# An antibody Fv against a Pseudomonas DUF1311 protein

The starting design is an antibody Fv resting on a mostly helical surface of a DUF1311 domain-containing protein from Pseudomonas. Its VH loops meet an acidic stretch, while VL covers more hydrophobic ground. The structures and binding effects here all come from computation, with nothing measured in the lab.

Target: MMALSGFTNERIPIVYRKASLILCLSCLPFLSQAADYDIKKYCAKVSESVGGSAQIELGCRDLEADAKAEIPAKNASPKILKYCDQVAKSVGGSYQILGGCIDQELEAQAQLDK

Starting design: VH: EVQLVQSGAEVKKPGASVKVSCKASGYTFTKYRMYWVRQAPGQGLEWIGEIHIRRLQTNFNEKFKSRATLTVDTSTSTAYLELSSLRSEDTAVYYCARYLGEDYWGQGTLVTVSS VL: DIQMTQSPSSLSASVGDRVTITCKASQNIVFQLAWFQQKPGKAPKGLIYSAVFRDSGVPSRFSGSGSGTDFTLTISSLQPEDFATYYCQQRINYPFTFGQGTKVEIK

The predicted pose of the binder on its target:
């Protein structure tokens, strides 16, 4: 799993995977597919990271499913979706992270449109 | 916008039950989980439990599981916490909160249990 | 249960100071951490969710960072309205426990 030291507060920087992201630039067009994260696979990795827990894995799946269901209603622009997809994929493809990124980008865009 | 409005303060004797209501507005009630937290005077926050409203699934802090009941009435967009067999140690402000990503909180309901 | 330990338990600071509050989980919670602010006599207010995302309307001087077991809430330039108690909460496994709180006071 990539280090998340650049995953910080104000804005989730596209380069917080820094040198690693540069090495994968030639792969980016191949990953242009819309957000279609594998919830089961993501939550299995979450469970493994804590030593294997069925309760955590099930809870993870529920939270990811709820977050996935809310994405369409956020009405994010294609630009915001593309940016936040990269952020969510940096942690293994999480709808919770996608949703939070979209919320933060929408709030920032609203401030810019003021 | 999003509002959670709780029922008023309660004074109870030991052994009684209390039922705190939390009326939601400004969002689709069934799309979010509702959770309950209490805070005894001068103390920190203690998570009681949650209800996944669409699935009607509850999860409790084991400390409260035998005495706490979480219910909802979707026709009124209202969640309820019932706590039975009250003791003086249950004196606290009780909060409802909704989350999916960010959090919204009710104003709190003081429950005083005195002999 | 997952224990959440905040440091410090209290601090005194001046307006304009950079304030850092830490939260340590007893086991890996990935990103499932929230931060809350509570002023005396008021309900808690959400500040940060999923370790790094600000709740709506939260000023940009508040930021969250970390993953795994070590998390930080930073207030880049403390304002008079920021004197409050701050709590972290993990949301990876039931019960969703809170830290004991950090009281921030004006010096």
């Amino acid at each position: 799993m990539m280090a998340l030291s650049g995953f910080t507060n104000e804005r989730i920087p596209i380069v917080y995977r820094k040198a690693s992201l540069i090495l994968c630039l030639s792969c980016l067009p191949f990953l242009s597919q819309a957000a279609d994260y594998d919830i089961k696979k993501y939550c299995a990795k979450v469970s493994e990271s804590v030593g294997g827990s069925a309760q955590i894995e099930l809870g993870c799946r529920d939270l990811e499913a709820d977050a996935k269901a809310e994405i369409p209603a956020k009405n994010a622009s294609p630009k915001i979706l593309k940016y936040c997809d990269q952020v969510a994929k940096s942690v293994g493809g999480s709808y919770q992270i996608l949703g939070g990124c979209i919320d933060q980008e929408l709030e920032a865009q609203a401030q810019l449109d003021k | 916008e999003v509002q959670l409005v709780q029922s008023g303060a309660e004074v109870k004797k030991p052994g009684a039950s209390v039922k705190v209501s939390c009326k939601a507005s400004g969002y689709t009630f069934t799309k979010y989980r509702m959770y309950w937290v209490r805070q005894a005077p001068g103390q920190g926050l203690e998570w009681i439990g949650e209800i996944h409203i669409r699935r009607l699934q509850t999860n409790f802090n084991e400390k409260f599981k035998s005495r706490a009941t979480l219910t909802v009435d979707t026709s009124t967009s209202t969640a309820y916490l019932e706590l039975s067999s009250l003791r003086s140690e249950d004196t606290a402000v009780y909060y409802c909160a909704r989350y999916l990503g960010e959090d919204y909180w009710g104003q709190g309901t003081l429950v005083t249990v005195s002999s | 249960d997952i224990q959440m330990t905040q440091s410090p338990s209290s601090l005194s600071a001046s307006v304009g100071d950079r304030v850092t509050i830490t939260c340590k989980a007893s086991q890996n919670i990935v990103f499932q951490l929230a931060w809350f602010q509570q002023k005396p006599g008021k309900a808690p207010k959400g500040l940060i969710y999923s370790a790094v995302f600000r709740d709506s309307g939260v000023p940009s001087r508040f930021s969250g960072s970390g993953s795994g077991t070590d998390f930080t809430l930073t207030i880049s330039s403390l304002q008079p309205e920021d004197f409050a108690t701050y709590y972290c909460q993990q949301r990876i496994n039931y019960p969703f426990t809170f830290g004991q709180g950090t009281k921030v006071e004006i010096k």

Numbering is sequential along each chain. Binder residues carry VH or VL; all others belong to the target.

Initially, VH Lys31 and VH Arg54 form salt bridges with Glu70 and Asp66. VL Phe31 and VL Phe53 flank Ile97, and the third VL loop lies against Gln55 and Ile56.

## Around Glu70 and Gln55

VH Lys31 pairs with Glu70, and VL Asn93 hydrogen-bonds to Gln55 and touches Ile56. Is VH lysine 31 to arginine, with VL asparagine 93 to aspartate, an upgrade? Yes, a predicted upgrade, and this becomes the running best. Both keep their contacts, and VH Arg31 adds a hydrogen bond to the Ala69 backbone, which may contribute.

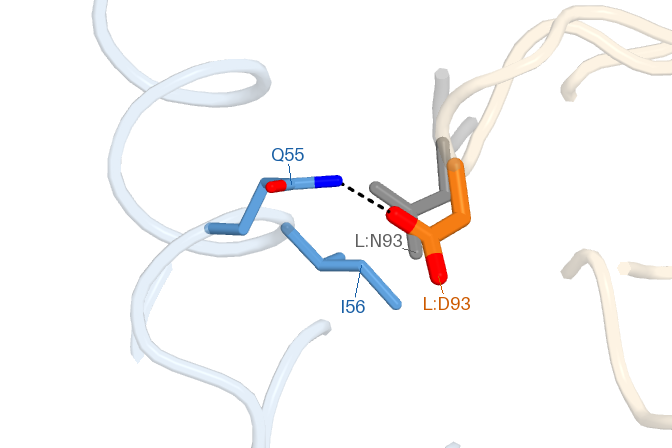
VL asparagine 93 to aspartate near Gln55 and Ile56, with the old side chain gray, the new one orange and target residues blue. Only one of the repeated predictions is pictured each time, with dashes for its possible hydrogen bonds; the text follows the consensus of the predictions, so the two can differ.

VH Leu100 rests on Asp66, Ala67 and Glu70; VL Tyr49 touches Gly100 and hydrogen-bonds to Asp103. What should we expect from VH leucine 100 to tyrosine and VL tyrosine 49 to aspartate? Binding is predicted to diminish. VH Tyr100 keeps the same neighbors, but VL Asp49 loses steady contact, perhaps being too short and repelled by Asp103.

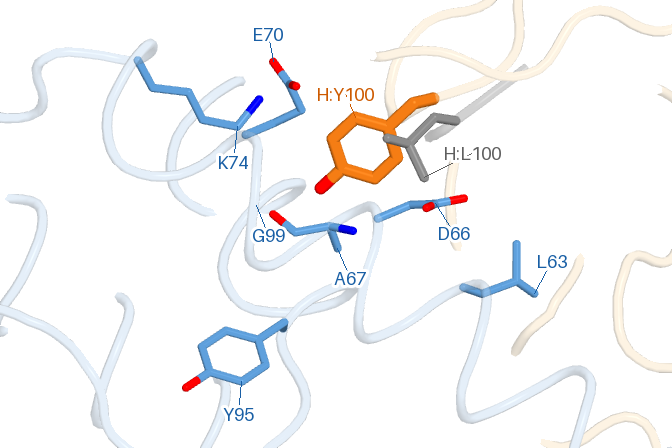
VH leucine 100 to tyrosine near Asp66, Ala67 and Glu70.

## The VL loops around Ile97

VH Tyr99 contacts Leu63, while VL Phe53 spans Ile12, Ile97, Gly100, Cys101 and Gln104. How does predicted affinity respond to VH tyrosine 99 to leucine and VL phenylalanine 53 to serine? It falls sharply, and no reliable pose emerges. Two rings disappear together, so either loss could be responsible.

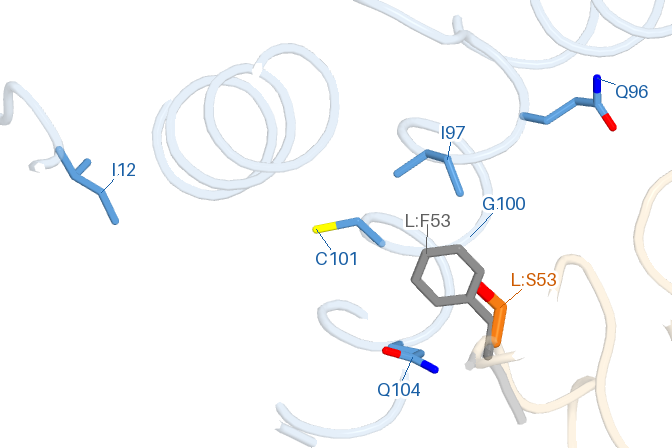
VL phenylalanine 53 to serine near Ile97, Gly100 and Cys101.

VL Gln32 only grazes Leu63 and Gln96. Is VL glutamine 32 to asparagine, with VL phenylalanine 53 to alanine on the Ile97 patch, an upgrade? No, it is a large predicted downgrade, again without a trustworthy pose. Suspicion falls on the missing ring, whose broad surface a methyl group cannot replace.

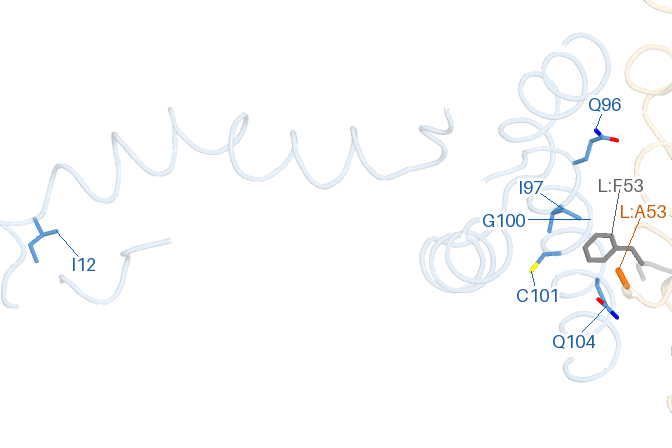
VL phenylalanine 53 to alanine near Ile97, Cys101 and Gln104.

VL Asn28 touches Val50 and hydrogen-bonds to the Ser49 backbone; VL Ser50 brushes Ile97. What is the outlook for VL asparagine 28 to glutamate and VL serine 50 to phenylalanine? Binding is predicted to weaken. VL Glu28 lies against Ser49 and Val50 without that bond, and VL Phe50 reaches Gln96 and Ile97. The bonds to Ala69 and Asp103 also vanish, so lost polar contacts may outweigh the added packing.

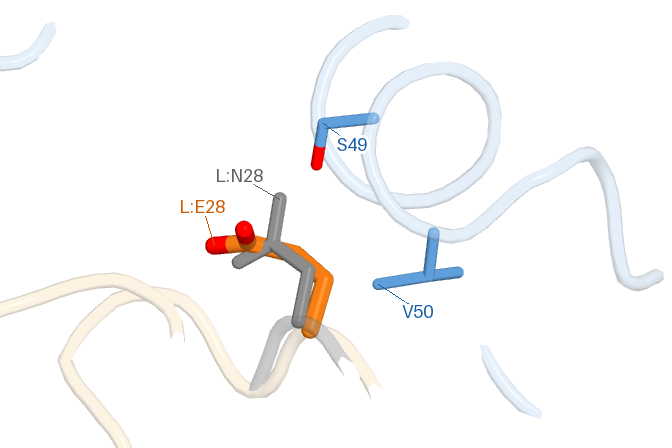
VL asparagine 28 to glutamate near Ser49 and Val50.

## The acidic helix

VH Arg31 holds Ala69 and Glu70, and VL Tyr94 leans on Gln55. What happens with VH arginine 31 to tryptophan and VL tyrosine 94 to leucine? Predicted affinity holds about steady. VL Leu94 still meets Gln55, while VH Trp31 trades its polar contacts for packing on Ala69, which may compensate.

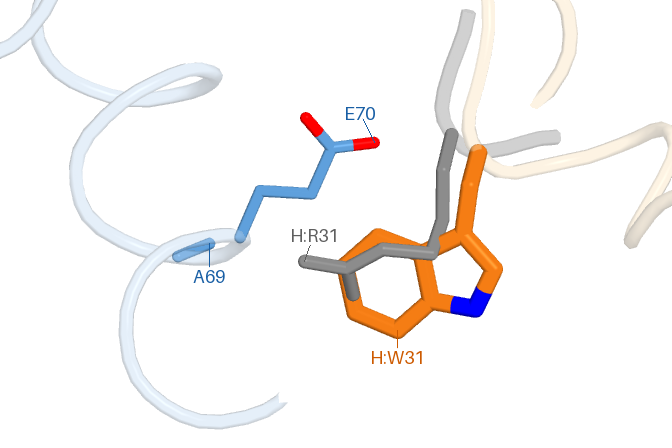
VH arginine 31 to tryptophan near Ala69 and Glu70.

VH His52 hardly reaches Asp66. Is VH histidine 52 to arginine, with VL tyrosine 94 to isoleucine beside Gln55, an upgrade? Yes, the prediction improves, making this the running best. VL Ile94 keeps the Gln55 contact. VH Arg52 bridges both Asp62 and Asp66, although VH Arg55 lets go of Asp62. A long, positive side chain between two carboxylates is a plausible source of the gain.

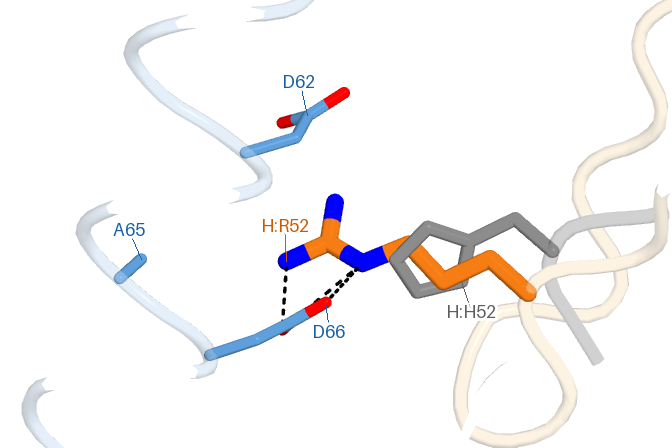
VH histidine 52 to arginine near Asp62 and Asp66.

## The VL aromatics and the third loops

VL Phe31 touches Ile97, as does VL Phe53, which also covers Gly100, Cys101 and Gln104. What is expected of VL phenylalanine 31 to tryptophan and VL phenylalanine 53 to asparagine? Predicted binding is much weaker, with no dependable pose. A small amide seems ill suited to this patch, though the bulkier tryptophan could also interfere.

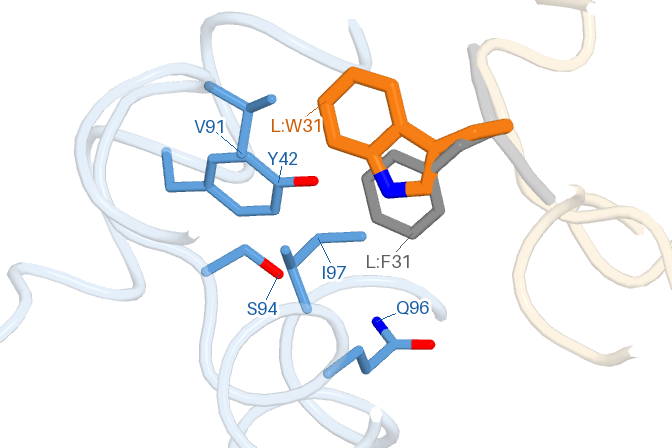
VL phenylalanine 31 to tryptophan near Tyr42, Val91 and Ile97.

VL Asp93 engages Gln55 and Ile56. Where does predicted affinity go with VL aspartate 93 to glutamine and, over Ile97, VL phenylalanine 53 to valine? It falls steeply, and the pose is uncertain. Four variants replacing VL Phe53, each with a different partner mutation, now share this fate, suggesting that the patch needs a large, flat hydrophobe.

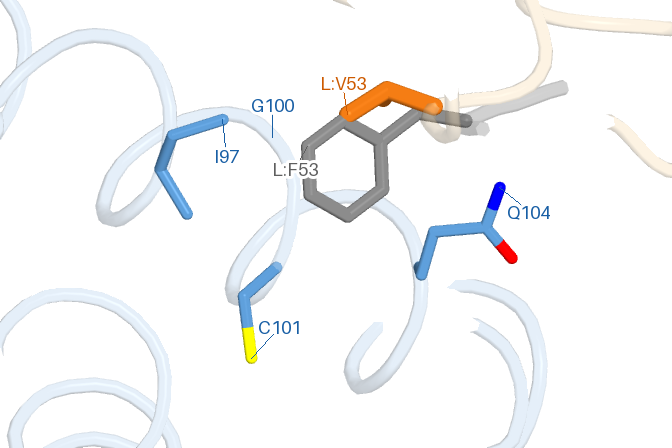
VL phenylalanine 53 to valine near Ile97, Gly100, Cys101 and Gln104.

VH Leu100 lies along Asp66, Ala67 and Glu70, and VL Arg91 skims Leu63. Is VH leucine 100 to tyrosine, now with VL arginine 91 to serine, an upgrade? No, it is a predicted downgrade. VH Tyr100 keeps Ala67 and Glu70 but loses Asp66, and VL Ser91 remains marginal. Both variants containing this tyrosine fare worse, though neither isolates it.

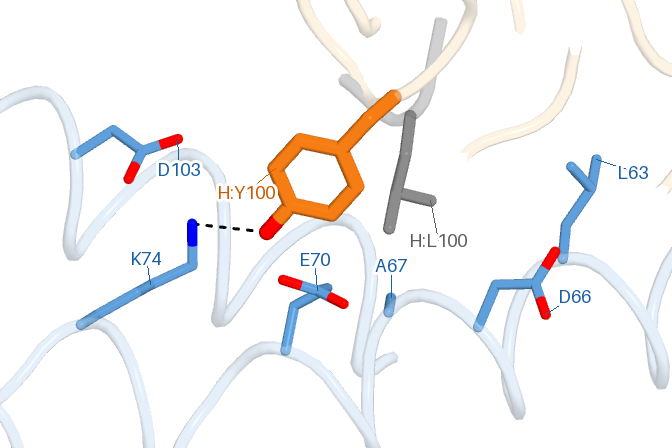
VH leucine 100 to tyrosine near Leu63, Asp66, Ala67 and Glu70.

VH Tyr99 sits on Leu63 and VL Ile92 on Ile56. What should VH tyrosine 99 to tryptophan and VL isoleucine 92 to phenylalanine do? Binding is expected to improve, and the pair joins the running best. VH Trp99 stays on Leu63, while VL Phe92 covers Val46, Val50 and Ile56. The larger rings likely bury more hydrophobic surface, offsetting hydrogen bonds lost from VL Asn28 to Ser49 and VL Gln32 to Gln96.

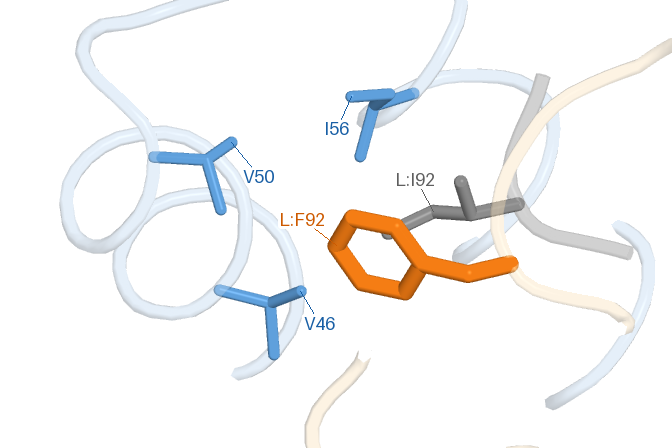
VL isoleucine 92 to phenylalanine near Val46, Val50 and Ile56.

## The edges of the interface

VH Arg31 grips Ala69 and Glu70; VH Leu100 touches Asp66 and Glu70. How does predicted affinity change with VH arginine 31 to lysine and VH leucine 100 to proline? It stays roughly level. VH Lys31 preserves the salt bridge, and VH Pro100 meets Leu63 instead. Polar links to Ala69, Asp62, Asp66 and Asp103 drop away while one to Gln96 returns, so the contacts don't readily explain the tie.

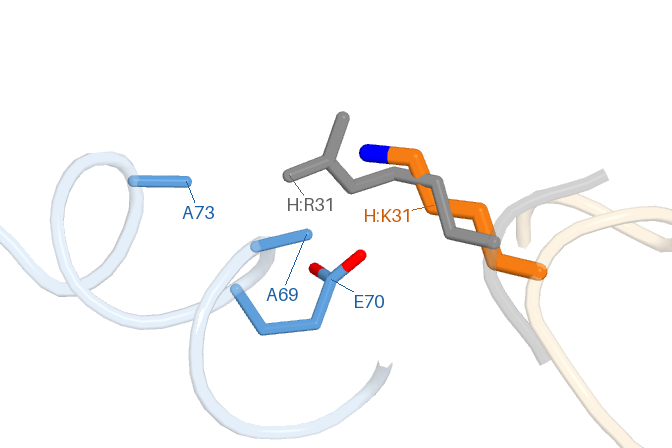
VH arginine 31 to lysine near Ala69 and Glu70.

VH Arg31 pairs with Glu70, and VL Asp93 bonds to Gln55. Is VH arginine 31 to isoleucine, with VL aspartate 93 to tyrosine, an upgrade? No, the model predicts a downgrade. VH Ile31 scarcely reaches Glu70, and VL Tyr93 retains only Ile56. Losing polar anchors on both chains is the likely cost.

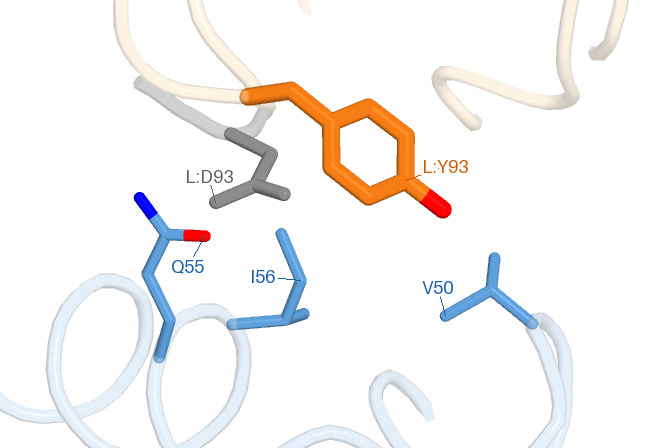
VL aspartate 93 to tyrosine near Gln55 and Ile56.

VL Ser50 and VL Arg54 make only glancing contact with Ile97 and Gln104, respectively. What is expected from VL serine 50 to threonine and VL arginine 54 to glutamate? Modelled binding diminishes. Both remain peripheral, so direct contacts explain little; reversing a charge near an acidic target may matter.

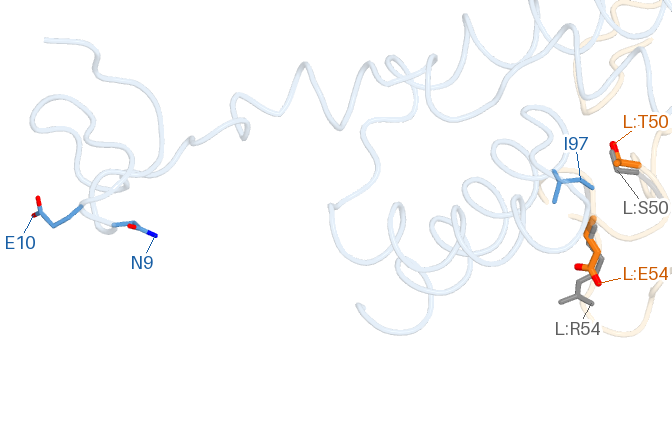
VL arginine 54 to glutamate and VL serine 50 to threonine, shown with Asn9, Glu10 and Ile97.

VL Phe31 now covers Ser94, Gln96 and Ile97, and VH Arg31 still holds Ala69 and Glu70. What follows from VH arginine 31 to methionine and VL phenylalanine 31 to isoleucine? Predicted affinity falls. VH Met31 touches only Ala69, and VL Ile31 only Ile97. Since an earlier variant tolerates losing the Glu70 salt bridge, the shrunken VL contact may be important.

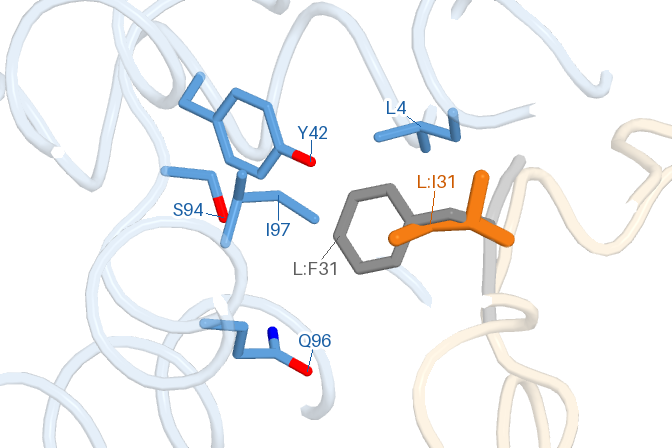
VL phenylalanine 31 to isoleucine near Ser94, Gln96 and Ile97.

## Asp66 and the VL periphery

VH Arg33 lies on Leu63 and pairs with Asp66; VL Val52 touches Leu4. Is VH arginine 33 to lysine, with VL valine 52 to alanine, an upgrade? No, it is a large predicted downgrade. VH Lys33 makes no stable contact, and VL Ala52 leaves Leu4 and merely brushes Gln104. Charge alone apparently cannot replace arginine's reach and flat tip.

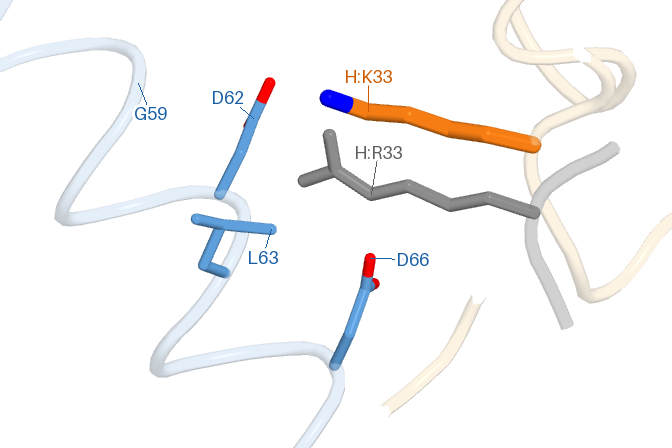
VH arginine 33 to lysine near Leu63 and Asp66.

VL Arg54 grazes Gln104, while VL Asp93 meets Gln55 and Ile56. What is the likely result of VL arginine 54 to valine and VL aspartate 93 to serine? Binding is expected to weaken. Both keep their contacts, leaving the cause unclear, although VH Arg31 and VH Arg33 lose some packing.

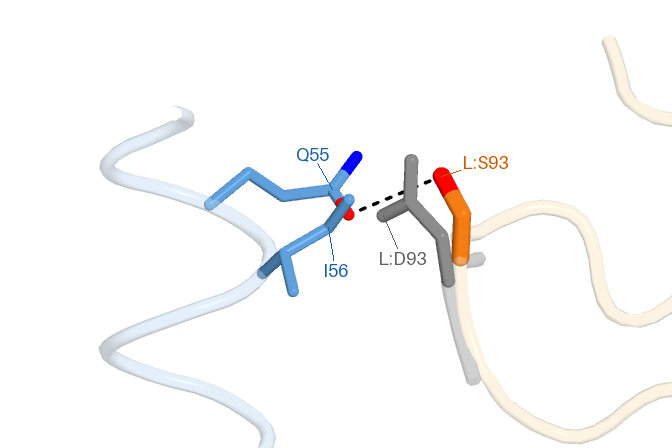
VL aspartate 93 to serine near Gln55 and Ile56.

VH Arg33 and VH Leu100 both contact Asp66, alongside Leu63 and Glu70, respectively. How does predicted affinity respond to VH arginine 33 to lysine and VH leucine 100 to arginine? It falls. VH Arg100 bridges Asp66 and Glu70, but VH Lys33 hardly touches Leu63. The new bridges apparently cannot make up for the missing arginine.

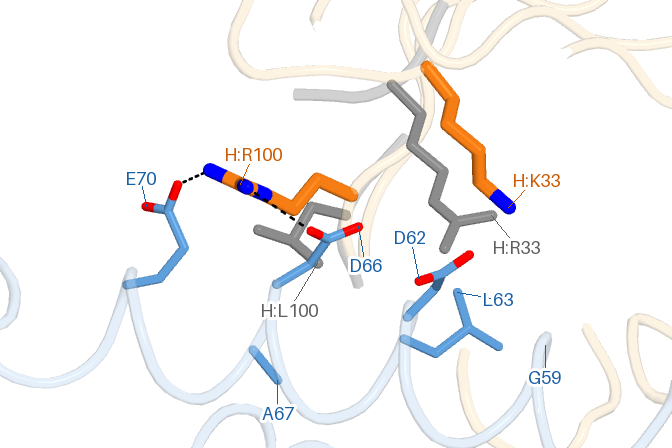
VH leucine 100 to arginine and VH arginine 33 to lysine near Leu63, Asp66 and Glu70.

## What this target wants

The best design carries VH Arg31, VH Arg52, VH Trp99, VL Phe92, VL Asp93 and VL Ile94. It is predicted to bind far better than the start, with a confidently modelled interface.

Final design: VH: EVQLVQSGAEVKKPGASVKVSCKASGYTFTRYRMYWVRQAPGQGLEWIGEIRIRRLQTNFNEKFKSRATLTVDTSTSTAYLELSSLRSEDTAVYYCARWLGEDYWGQGTLVTVSS VL: DIQMTQSPSSLSASVGDRVTITCKASQNIVFQLAWFQQKPGKAPKGLIYSAVFRDSGVPSRFSGSGSGTDFTLTISSLQPEDFATYYCQQRFDIPFTFGQGTKVEIK

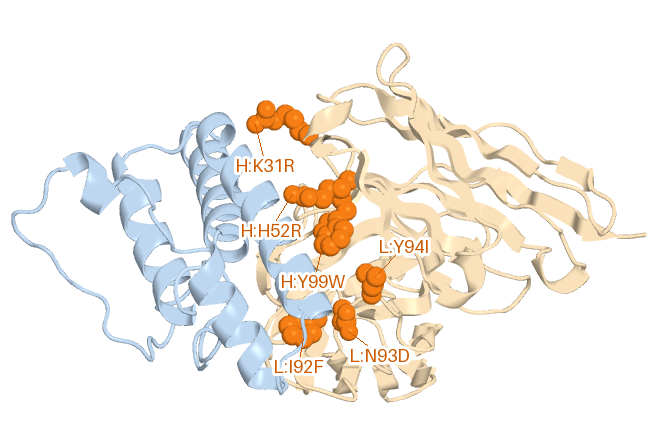
The final complex, with the target pale blue, the binder pale orange and mutated side chains as orange spheres.

The predictions favor arginines at VH 33 and VH 52, facing Asp62 and Asp66. Arginine also suits VH 31 beside Glu70, though variants with lysine or tryptophan there hold level. Hydrophobic patches favor rings: VH Trp99 on Leu63, VL Phe92 across Val46, Val50 and Ile56, and VL Phe31 and especially VL Phe53 around Ile97. VL Tyr49 and VL Asp93 supply hydrogen bonds to Asp103 and Gln55.

Because the mutations come in pairs, individual credit remains an inference. Still, the predictions argue against shrinking VL Phe53, putting lysine at VH 33 or tyrosine at VH 100, and removing VL Tyr49 or VL Arg54.